The starting design is a nanobody (VHH) that sits against a strand and a neighboring loop of its target, a DUF1830 domain-containing protein from Cyanobacteriota. Nothing here was measured in an experiment: both the structures and the effects on binding are computed predictions.

Target sequence: MTQTLDSLSSADSNRVLCSYVNLTNRIQVARISNVPSWYFERVVFPREHLMFEAPVEGTLEIYQHEPPSGIVLWDQFSCDRLQVHESSVVLETA

Starting design: QLQLVESGGGLVQAGGSMRLSCAASRNLPLFRVGWHRQAPGKQRELVAKIQEGQPTSADSVKGRFTISRDNTKNTVYLQMNSLKVEDTAVYYCAAFDIGESDPYWGQGTQVTVSS

The two are predicted to dock like this:
């Protein structure tokens, strides 16, 4: 296998590094289910930053509780709109 | 406190068009405005939003619904074309600003699409 980091981005042209922040005071569930044989689901606490890799064609759905109506599909993003580039990612640890 | 009031709903035949309006009591948040809908027995869902100036629509209405805003009138619009019976729902205006914890919601307007 001779794939490089740049080739991984190119060879997996459908995979991107994504960034999402829960800007609300609600607990959210972030979910991707529109990509065949691929699934993503995470709980996202208020103000939490979520970093994840996903197919570029993925759609991130954000569900949250909105009293009194119950769980709503609050937000939706194409993963290509959530994409971060390596030059813009802060990779330092404290 | 920001208040949002939806209008423009009603009865329309399938294939028709309708424009919804959402009037805000003060300047609309710059960060995010949008429309959600809730059909009977269904979960409320995003329909369209403008976030940081960028309009997007949910896949279920893509190509048929267009969101816009007019900041001089503090109003958000939803242009709905090629309406289907499945679009029957209460439509809610929503707004959110980064500096606030909770979104603002309108009271909703009924849209009924008859075959």
């Amino acid at each position: 296998m001779t794939q490089t980091l740049d080739s991984l981005s190119s060879a997996d042209s459908n995979r991107v590094l994504c960034s999402y922040v829960n800007l609300t005071n609600r607990i959210q569930v972030a979910r991707i289910s529109n990509v065949p044989s691929w699934y993503f689901e995470r709980v996202v606490f208020p103000r939490e930053h979520l970093m994840f890799e996903a197919p570029v064609e993925g759609t991130l759905e954000i569900y949250q509780h909105e009293p009194p109506s119950g769980i709503v599909l609050w937000d939706q993003f194409s993963c290509d709109r959530l994409q971060v580039h390596e030059s813009s990612v802060v990779l330092e640890t404290a | 406190q920001l208040q949002l009031v939806e209008s423009g709903g009603g009865l329309v035949q399938a294939g028709g068009s309708m424009r919804l309006s959402c009037a805000a009591s003060r300047n609309l948040p710059l960060f995010r405005v949008g429309w959600h809908r809730q059909a009977p027995g269904k979960q409320r869902e995003l329909v369209a939003k403008i976030q940081e100036g960028q309009p997007t629509s949910a896949d279920s209405v893509k190509g048929r619904f267009t969101i816009s805003r007019d900041n001089t009138k503090n109003t958000v619009y939803l242009q709905m074309n090629s309406l289907k019976v499945e679009d029957t729902a209460v439509y809610y205006c929503a707004a959110f600003d980064i500096g606030e914890s909770d979104p603002y919601w309108g009271q909703g307007t009924q849209v009924t699409v008859s075959s």

Residues are numbered sequentially along each chain, not by an antibody scheme. The binder's framework residues Arg44 and Leu46 form backbone hydrogen bonds with Leu73 in the target strand. Next door, target Trp74 is surrounded by the binder's Arg32, His36, Phe96, Pro103 and Trp105, while target Asp75 forms salt bridges with binder Arg32 and Lys49. The binder's CDR3 also reaches the target loop from Leu23 to Arg26.

Each design below edits the best binder so far, called the reference, and is compared with it.

The first design makes two edits, Arg32 to Asn in CDR1 and Ile98 to Pro in CDR3. Arg32 lies against target Trp74 and Asp75, bonding to the backbone of the former and pairing with the charge of the latter. Ile98 only grazes target Leu23. Predicted affinity is far lower, and no reliable binding arrangement emerges. The lost positive charge is a plausible cause, though this design cannot separate the edits.

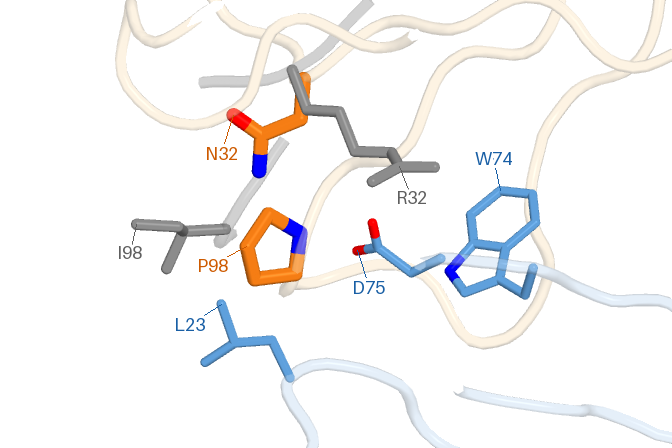
Arg32 to Asn and Ile98 to Pro, with old side chains in gray, new ones in orange, and target Leu23, Trp74 and Asp75 in blue. Dashes in these pictures mark polar contacts in a single prediction; the text counts only contacts that most of the models share.

Next comes Gln51 to Asn, at a CDR2 position that brushes target Asp75 and Phe77. This is expected to hurt badly, and the binder cannot be placed with confidence. Such faint contacts do not explain so large an effect.

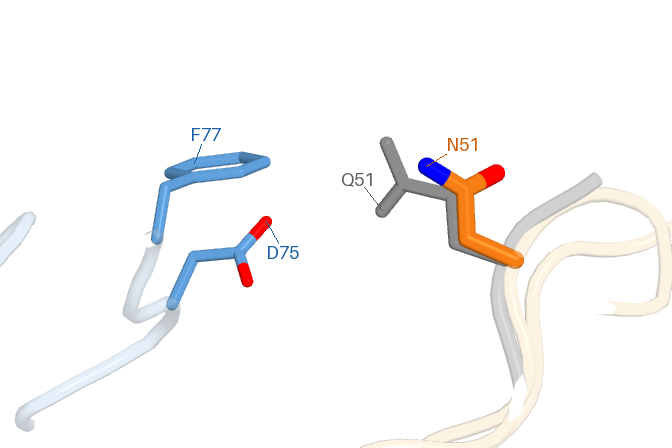
Gln51 to Asn, laid onto the earlier design's pose near target Asp75 and Phe77.

Pro103 to Thr changes a CDR3 residue that rests on target Trp74. Computed binding goes up, and this becomes the reference. Thr103 hydrogen-bonds to Trp74, while binder Ser101 and Asp102 settle against target Thr24 and Asn25, respectively. In this version of the loop, those gains may outweigh Asp102 coming near the like charge of target Glu66.

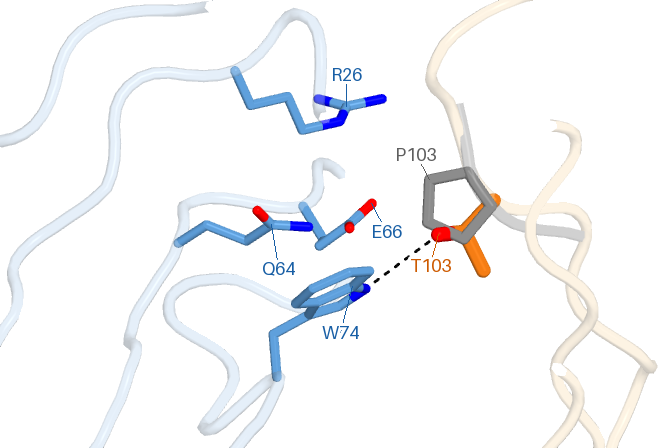
Pro103 to Thr among target Arg26, Gln64, Glu66 and Trp74.

The following design combines Gln51 to Arg with Thr103 to Glu. Gln51 has only slight contact with target Asp75, and Thr103 holds its hydrogen bond to target Trp74. The pair is computed to be highly unfavorable, leaving the pose uncertain. Glu103 might be repelled by target Glu66, but either edit could be responsible.

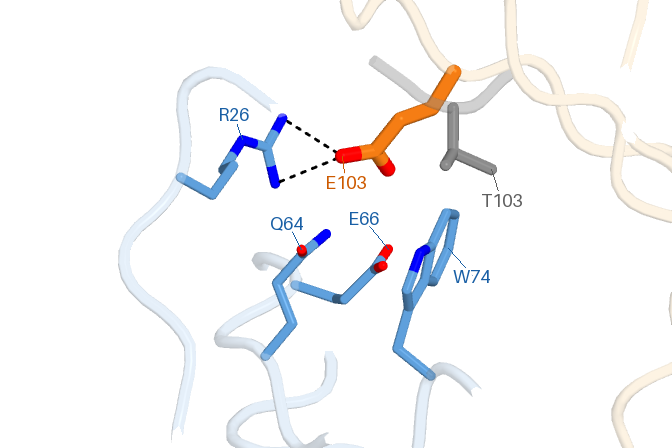
Thr103 to Glu beside target Arg26, Gln64, Glu66 and Trp74.

Arg32 to Tyr puts an aromatic ring where arginine holds the target's Trp74 backbone and Asp75 carboxylate. The result is expected to be a much weaker binder, with no dependable pose. Tyrosine can pack and donate a hydrogen bond, but it lacks the charge that this acidic site probably needs.

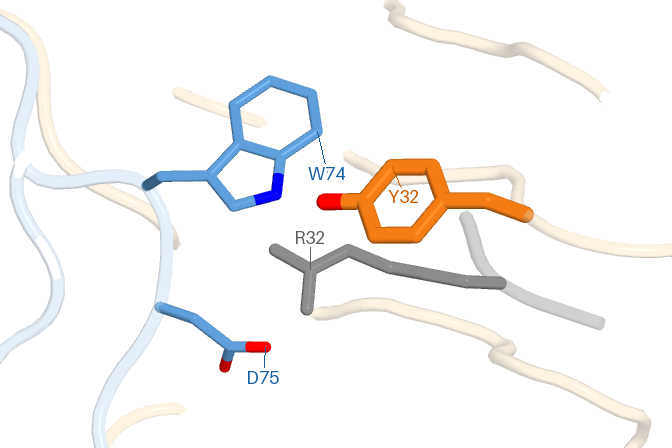
Arg32 to Tyr next to target Trp74 and Asp75.

Phe96 to Trp enlarges the CDR3 ring that nestles among target Leu23, Thr24 and Trp74. Computed binding goes down sharply, and no trustworthy complex results. The space between the target's loop and strand may be too tight for an indole.

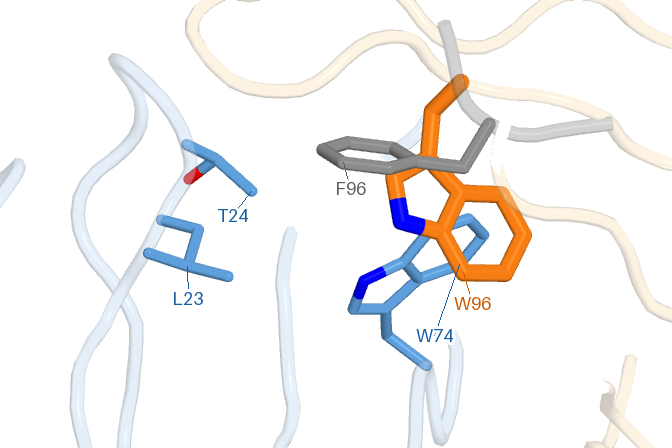
Phe96 to Trp among target Leu23, Thr24 and Trp74.

Arg32 to Asn now appears alone, again replacing the partner of target Trp74 and Asp75. Predicted affinity is much lower and the placement is unreliable, so this edit is damaging without Pro98. A short, neutral amide likely offers neither the reach nor the charge of arginine.

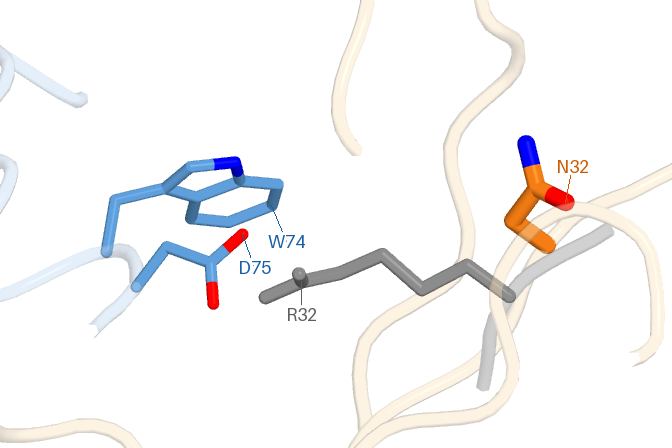
Arg32 to Asn beside target Trp74 and Asp75.

Phe96 to Asp swaps the ring touching target Leu23, Thr24 and Trp74 for a small acid. The edit is expected to hurt greatly, and the binder finds no convincing position. Burying a carboxylate among largely nonpolar neighbors strips it of water, a cost that probably adds to the lost packing.

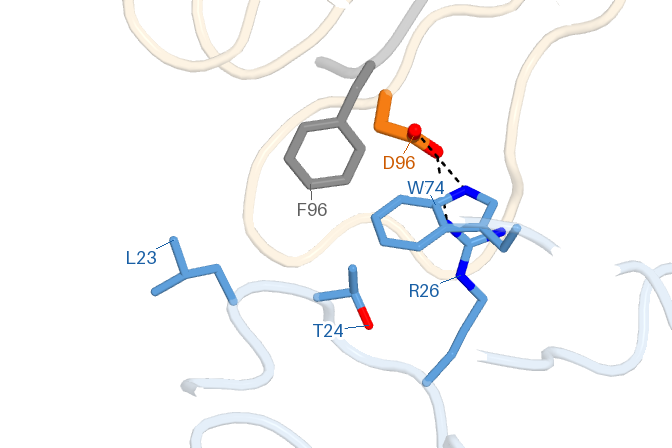
Phe96 to Asp with target Leu23, Thr24, Arg26 and Trp74.

Another design pairs Arg32 to Gly with Ser101 to Gly. Arg32 engages target Trp74 and Asp75. Ser101 lies against target Thr24 and Asn25 and hydrogen-bonds to the backbones of target Leu23 and Asn25. Computed binding goes far down, with no settled pose. The earlier arginine edits make Gly32 the likelier culprit, and the effect of Gly101 cannot be read here.

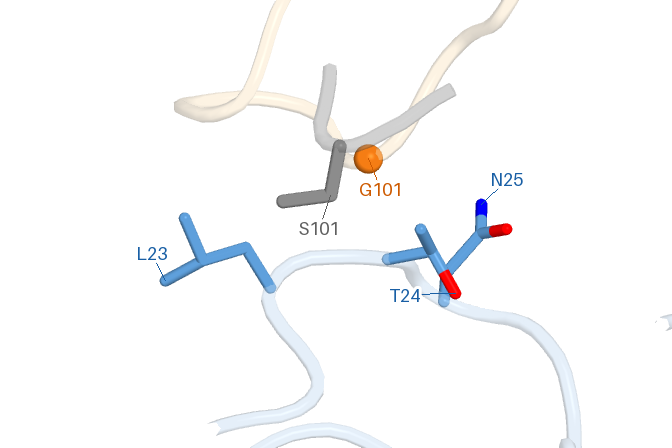
Ser101 to Gly, laid onto the earlier design's pose by target Leu23, Thr24 and Asn25.

Ala58 to Asn comes together with Phe96 to Asn. Ala58, in CDR2, skims target Gln76, while Phe96 spans target Leu23, Thr24 and Trp74. This design is expected to be a weaker binder. Asn58 makes only glancing contacts, and Asn96 keeps Trp74 alone. Despite some gains elsewhere, binder Phe31 leaves target Leu23, and binder Ser101 loses its backbone bond with target Asn25. A looser hold on the target loop seems the likely cause, although neither edit is isolated.

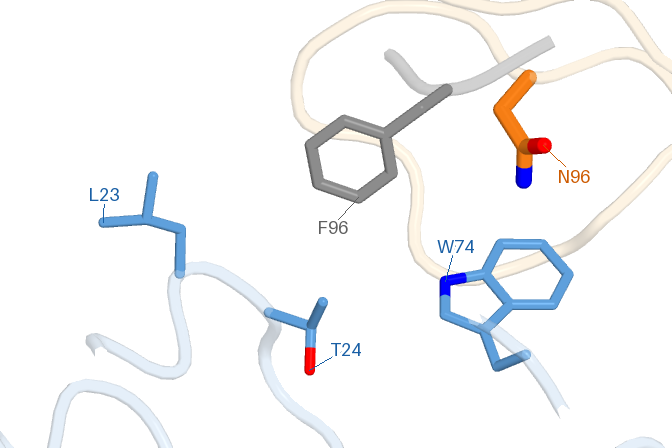
Phe96 to Asn near target Leu23, Thr24 and Trp74.

Gln51 to Pro and Ser101 to Glu alter a residue at the fringe of target Asp75 and one fitted against the target's Leu23 to Asn25 stretch. Together they are computed to be strongly unfavorable, and the binding geometry is left in doubt. Proline could distort CDR2, glutamate could crowd the target loop, or both.

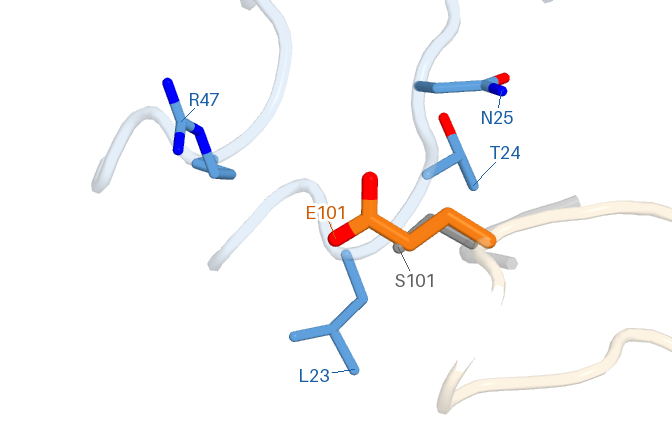
Ser101 to Glu, overlaid on the earlier design's pose with target Leu23, Thr24, Asn25 and Arg47.

Phe96 to Met is joined by Asp102 to Tyr. Phe96 contacts target Leu23, Thr24 and Trp74, while Asp102 touches target Asn25, pairs with target Arg26 and sits near target Glu66. Predicted affinity is far lower, without a credible pose. Giving up both a flat ring and a salt bridge may be too much, but their shares are unknown.

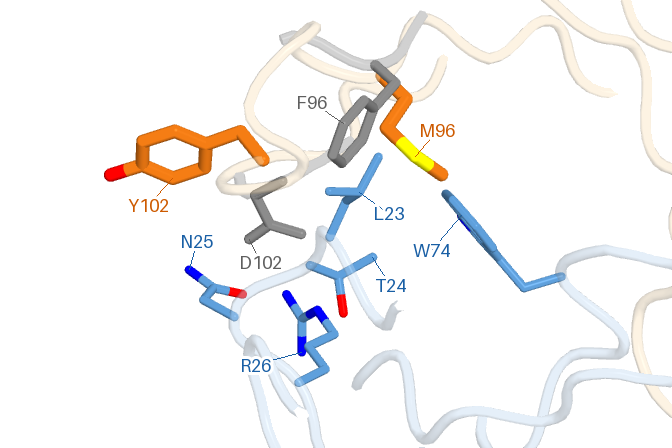
Phe96 to Met and Asp102 to Tyr, placed on the earlier design's pose near target Leu23, Thr24, Asn25, Arg26 and Trp74.

Ser101 to Gly, by itself, removes the side chain lying along target Leu23, Thr24 and Asn25. The edit is expected to help, so the reference now carries Gly101 and Thr103. Glycine keeps the backbone bond with Asn25. Binder Asp102 loses its contact with Asn25 and its salt bridge to target Arg26, but also escapes target Glu66. Perhaps glycine's backbone freedom lets CDR3 sit with less strain, even as contacts are lost.

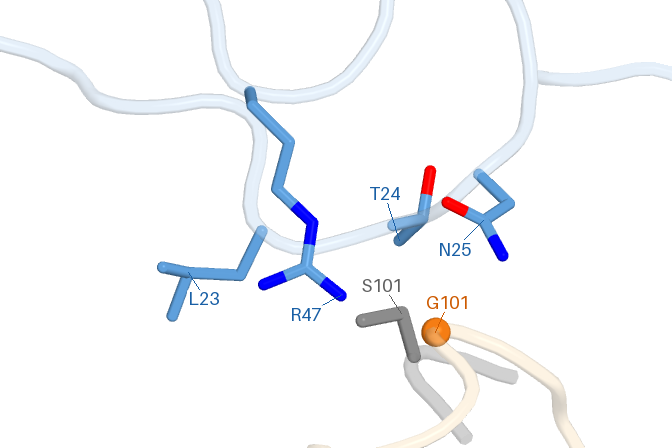
Ser101 to Gly beside target Leu23, Thr24, Asn25 and Arg47.

Ile98 to Pro replaces a residue whose backbone now hydrogen-bonds to target Arg47. Computed binding goes down. Pro98 lacks that bond and scarcely reaches target Leu23, which also loses contact with binder Phe31. Proline restricts the backbone, and with Thr103 present it may hold the loop in a less suitable shape.

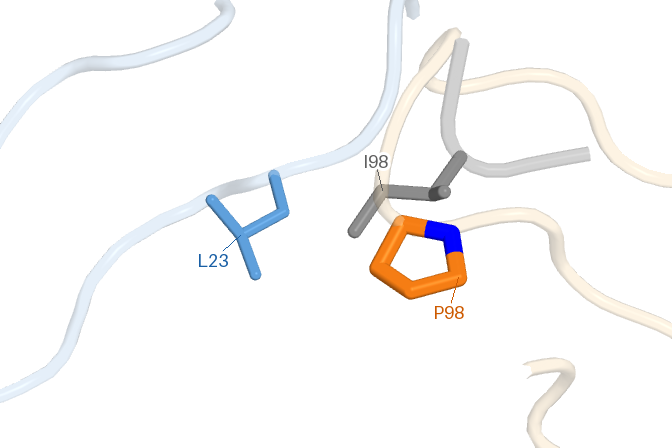
Ile98 to Pro next to target Leu23.

Ile98 to Pro is then combined with Thr103 to Pro. In the reference, Ile98 bonds to target Arg47, and Thr103 now simply rests against target Trp74. Predicted affinity is higher, and both prolines join Gly101 in the reference. Pro98 presses on target Leu23 and keeps the Arg47 bond, Pro103 contacts target Glu66 and Trp74, and binder Asp102 regains its salt bridge with target Arg26. Since Pro98 alone is computed to be unfavorable, these positions appear to shape the loop jointly.

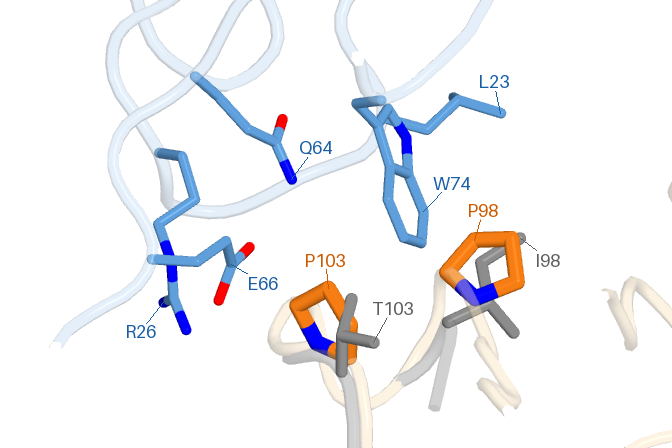
Thr103 to Pro and Ile98 to Pro with target Leu23, Arg26, Gln64, Glu66 and Trp74.

Phe96 to Tyr adds a hydroxyl to the ring between target Leu23, Thr24 and Trp74. This is expected to be a far weaker binder. Tyr96 keeps those contacts and even bonds to the Leu23 backbone, but the backbones of binder Pro98 and Glu100 lose their bonds to target Arg47 and Asn25, respectively. Making room for the hydroxyl may displace the rest of CDR3.

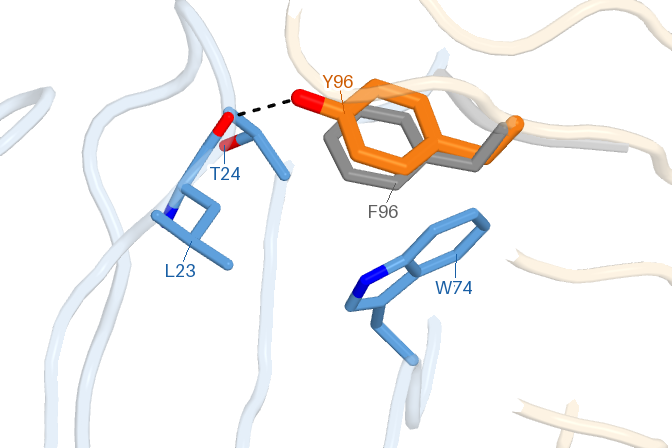
Phe96 to Tyr among target Leu23, Thr24 and Trp74.

Lys49 to Val changes the CDR2 residue that leans on target Asp75 and forms a salt bridge with it. The edit is computed to be unfavorable. Val49 makes no lasting contact with the target, suggesting that Asp75 is better served by lysine and arginine together than by binder Arg32 alone.

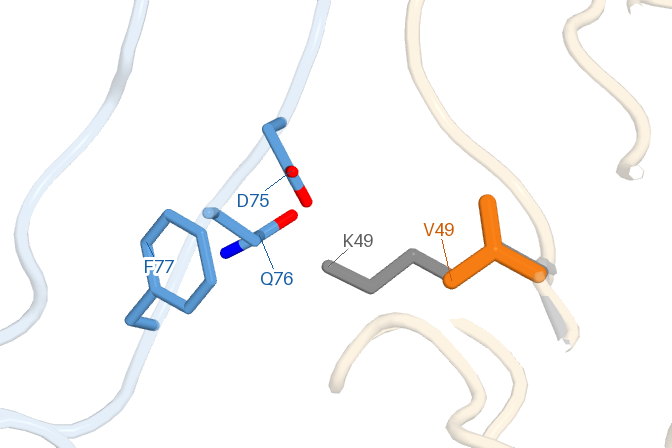
Lys49 to Val near target Asp75, Gln76 and Phe77.

Arg32 to Tyr returns on the current reference, where arginine still engages target Trp74 and Asp75. Once more, computed binding goes down steeply and no clear pose appears. The remodelled CDR3 apparently cannot make up for the missing arginine.

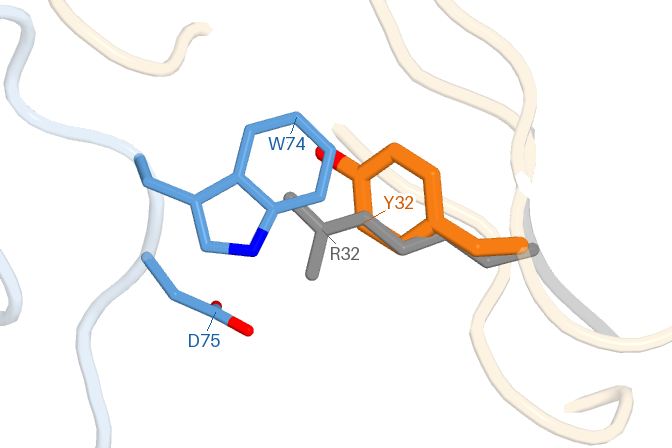
Arg32 to Tyr, laid onto the earlier design's pose beside target Trp74 and Asp75.

Gly101 to Gln adds a side chain where the binder's backbone pairs with that of target Asn25. Predicted affinity is lower. Gln101 rests against Asn25, but both it and binder Glu100 lose their backbone bonds to that residue. Bulk here probably holds the two loops apart.

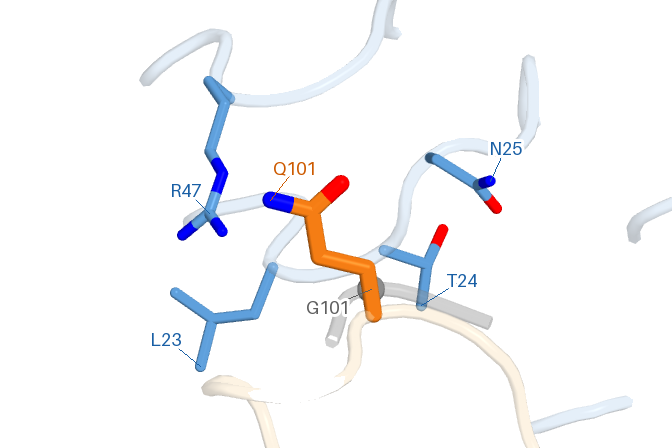
Gly101 to Gln beside target Leu23, Thr24, Asn25 and Arg47.

The best design overall is the one with Pro98, Gly101 and Pro103. Because position 103 is back to its original residue, it differs from the start only by Ile98 to Pro and Ser101 to Gly. It is expected to be a much stronger binder than the start, although confidence in its predicted interface is only moderate.

Final design: QLQLVESGGGLVQAGGSMRLSCAASRNLPLFRVGWHRQAPGKQRELVAKIQEGQPTSADSVKGRFTISRDNTKNTVYLQMNSLKVEDTAVYYCAAFDPGEGDPYWGQGTQVTVSS

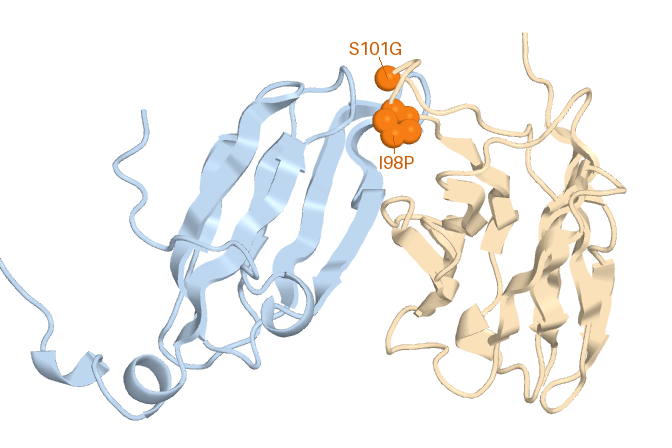
The whole final complex, with the target in pale blue, the binder in pale orange and the side chains that differ from the start as orange spheres.

The predictions favor a binder that holds the target's strand and loop together. Along the strand, that means backbone pairing from binder Arg44 and Leu46 to target Leu73, with binder His36, Phe96, Pro103 and Trp105 gathered around target Trp74. Target Asp75 prefers long, positive partners: Arg32 above all, supported by Lys49.

Toward the target loop, the predictions favor phenylalanine at binder position 96, glycine at 101 for a close backbone approach to target Asn25, and proline at 98 when 103 is also proline. The best design also keeps Asp102 opposite target Arg26. The changes to avoid in the binder are neutral residues at 32 or 49, larger rings or polar groups at 96, and long side chains at 101. Binder Gln51 is best left alone too, however light its contacts look.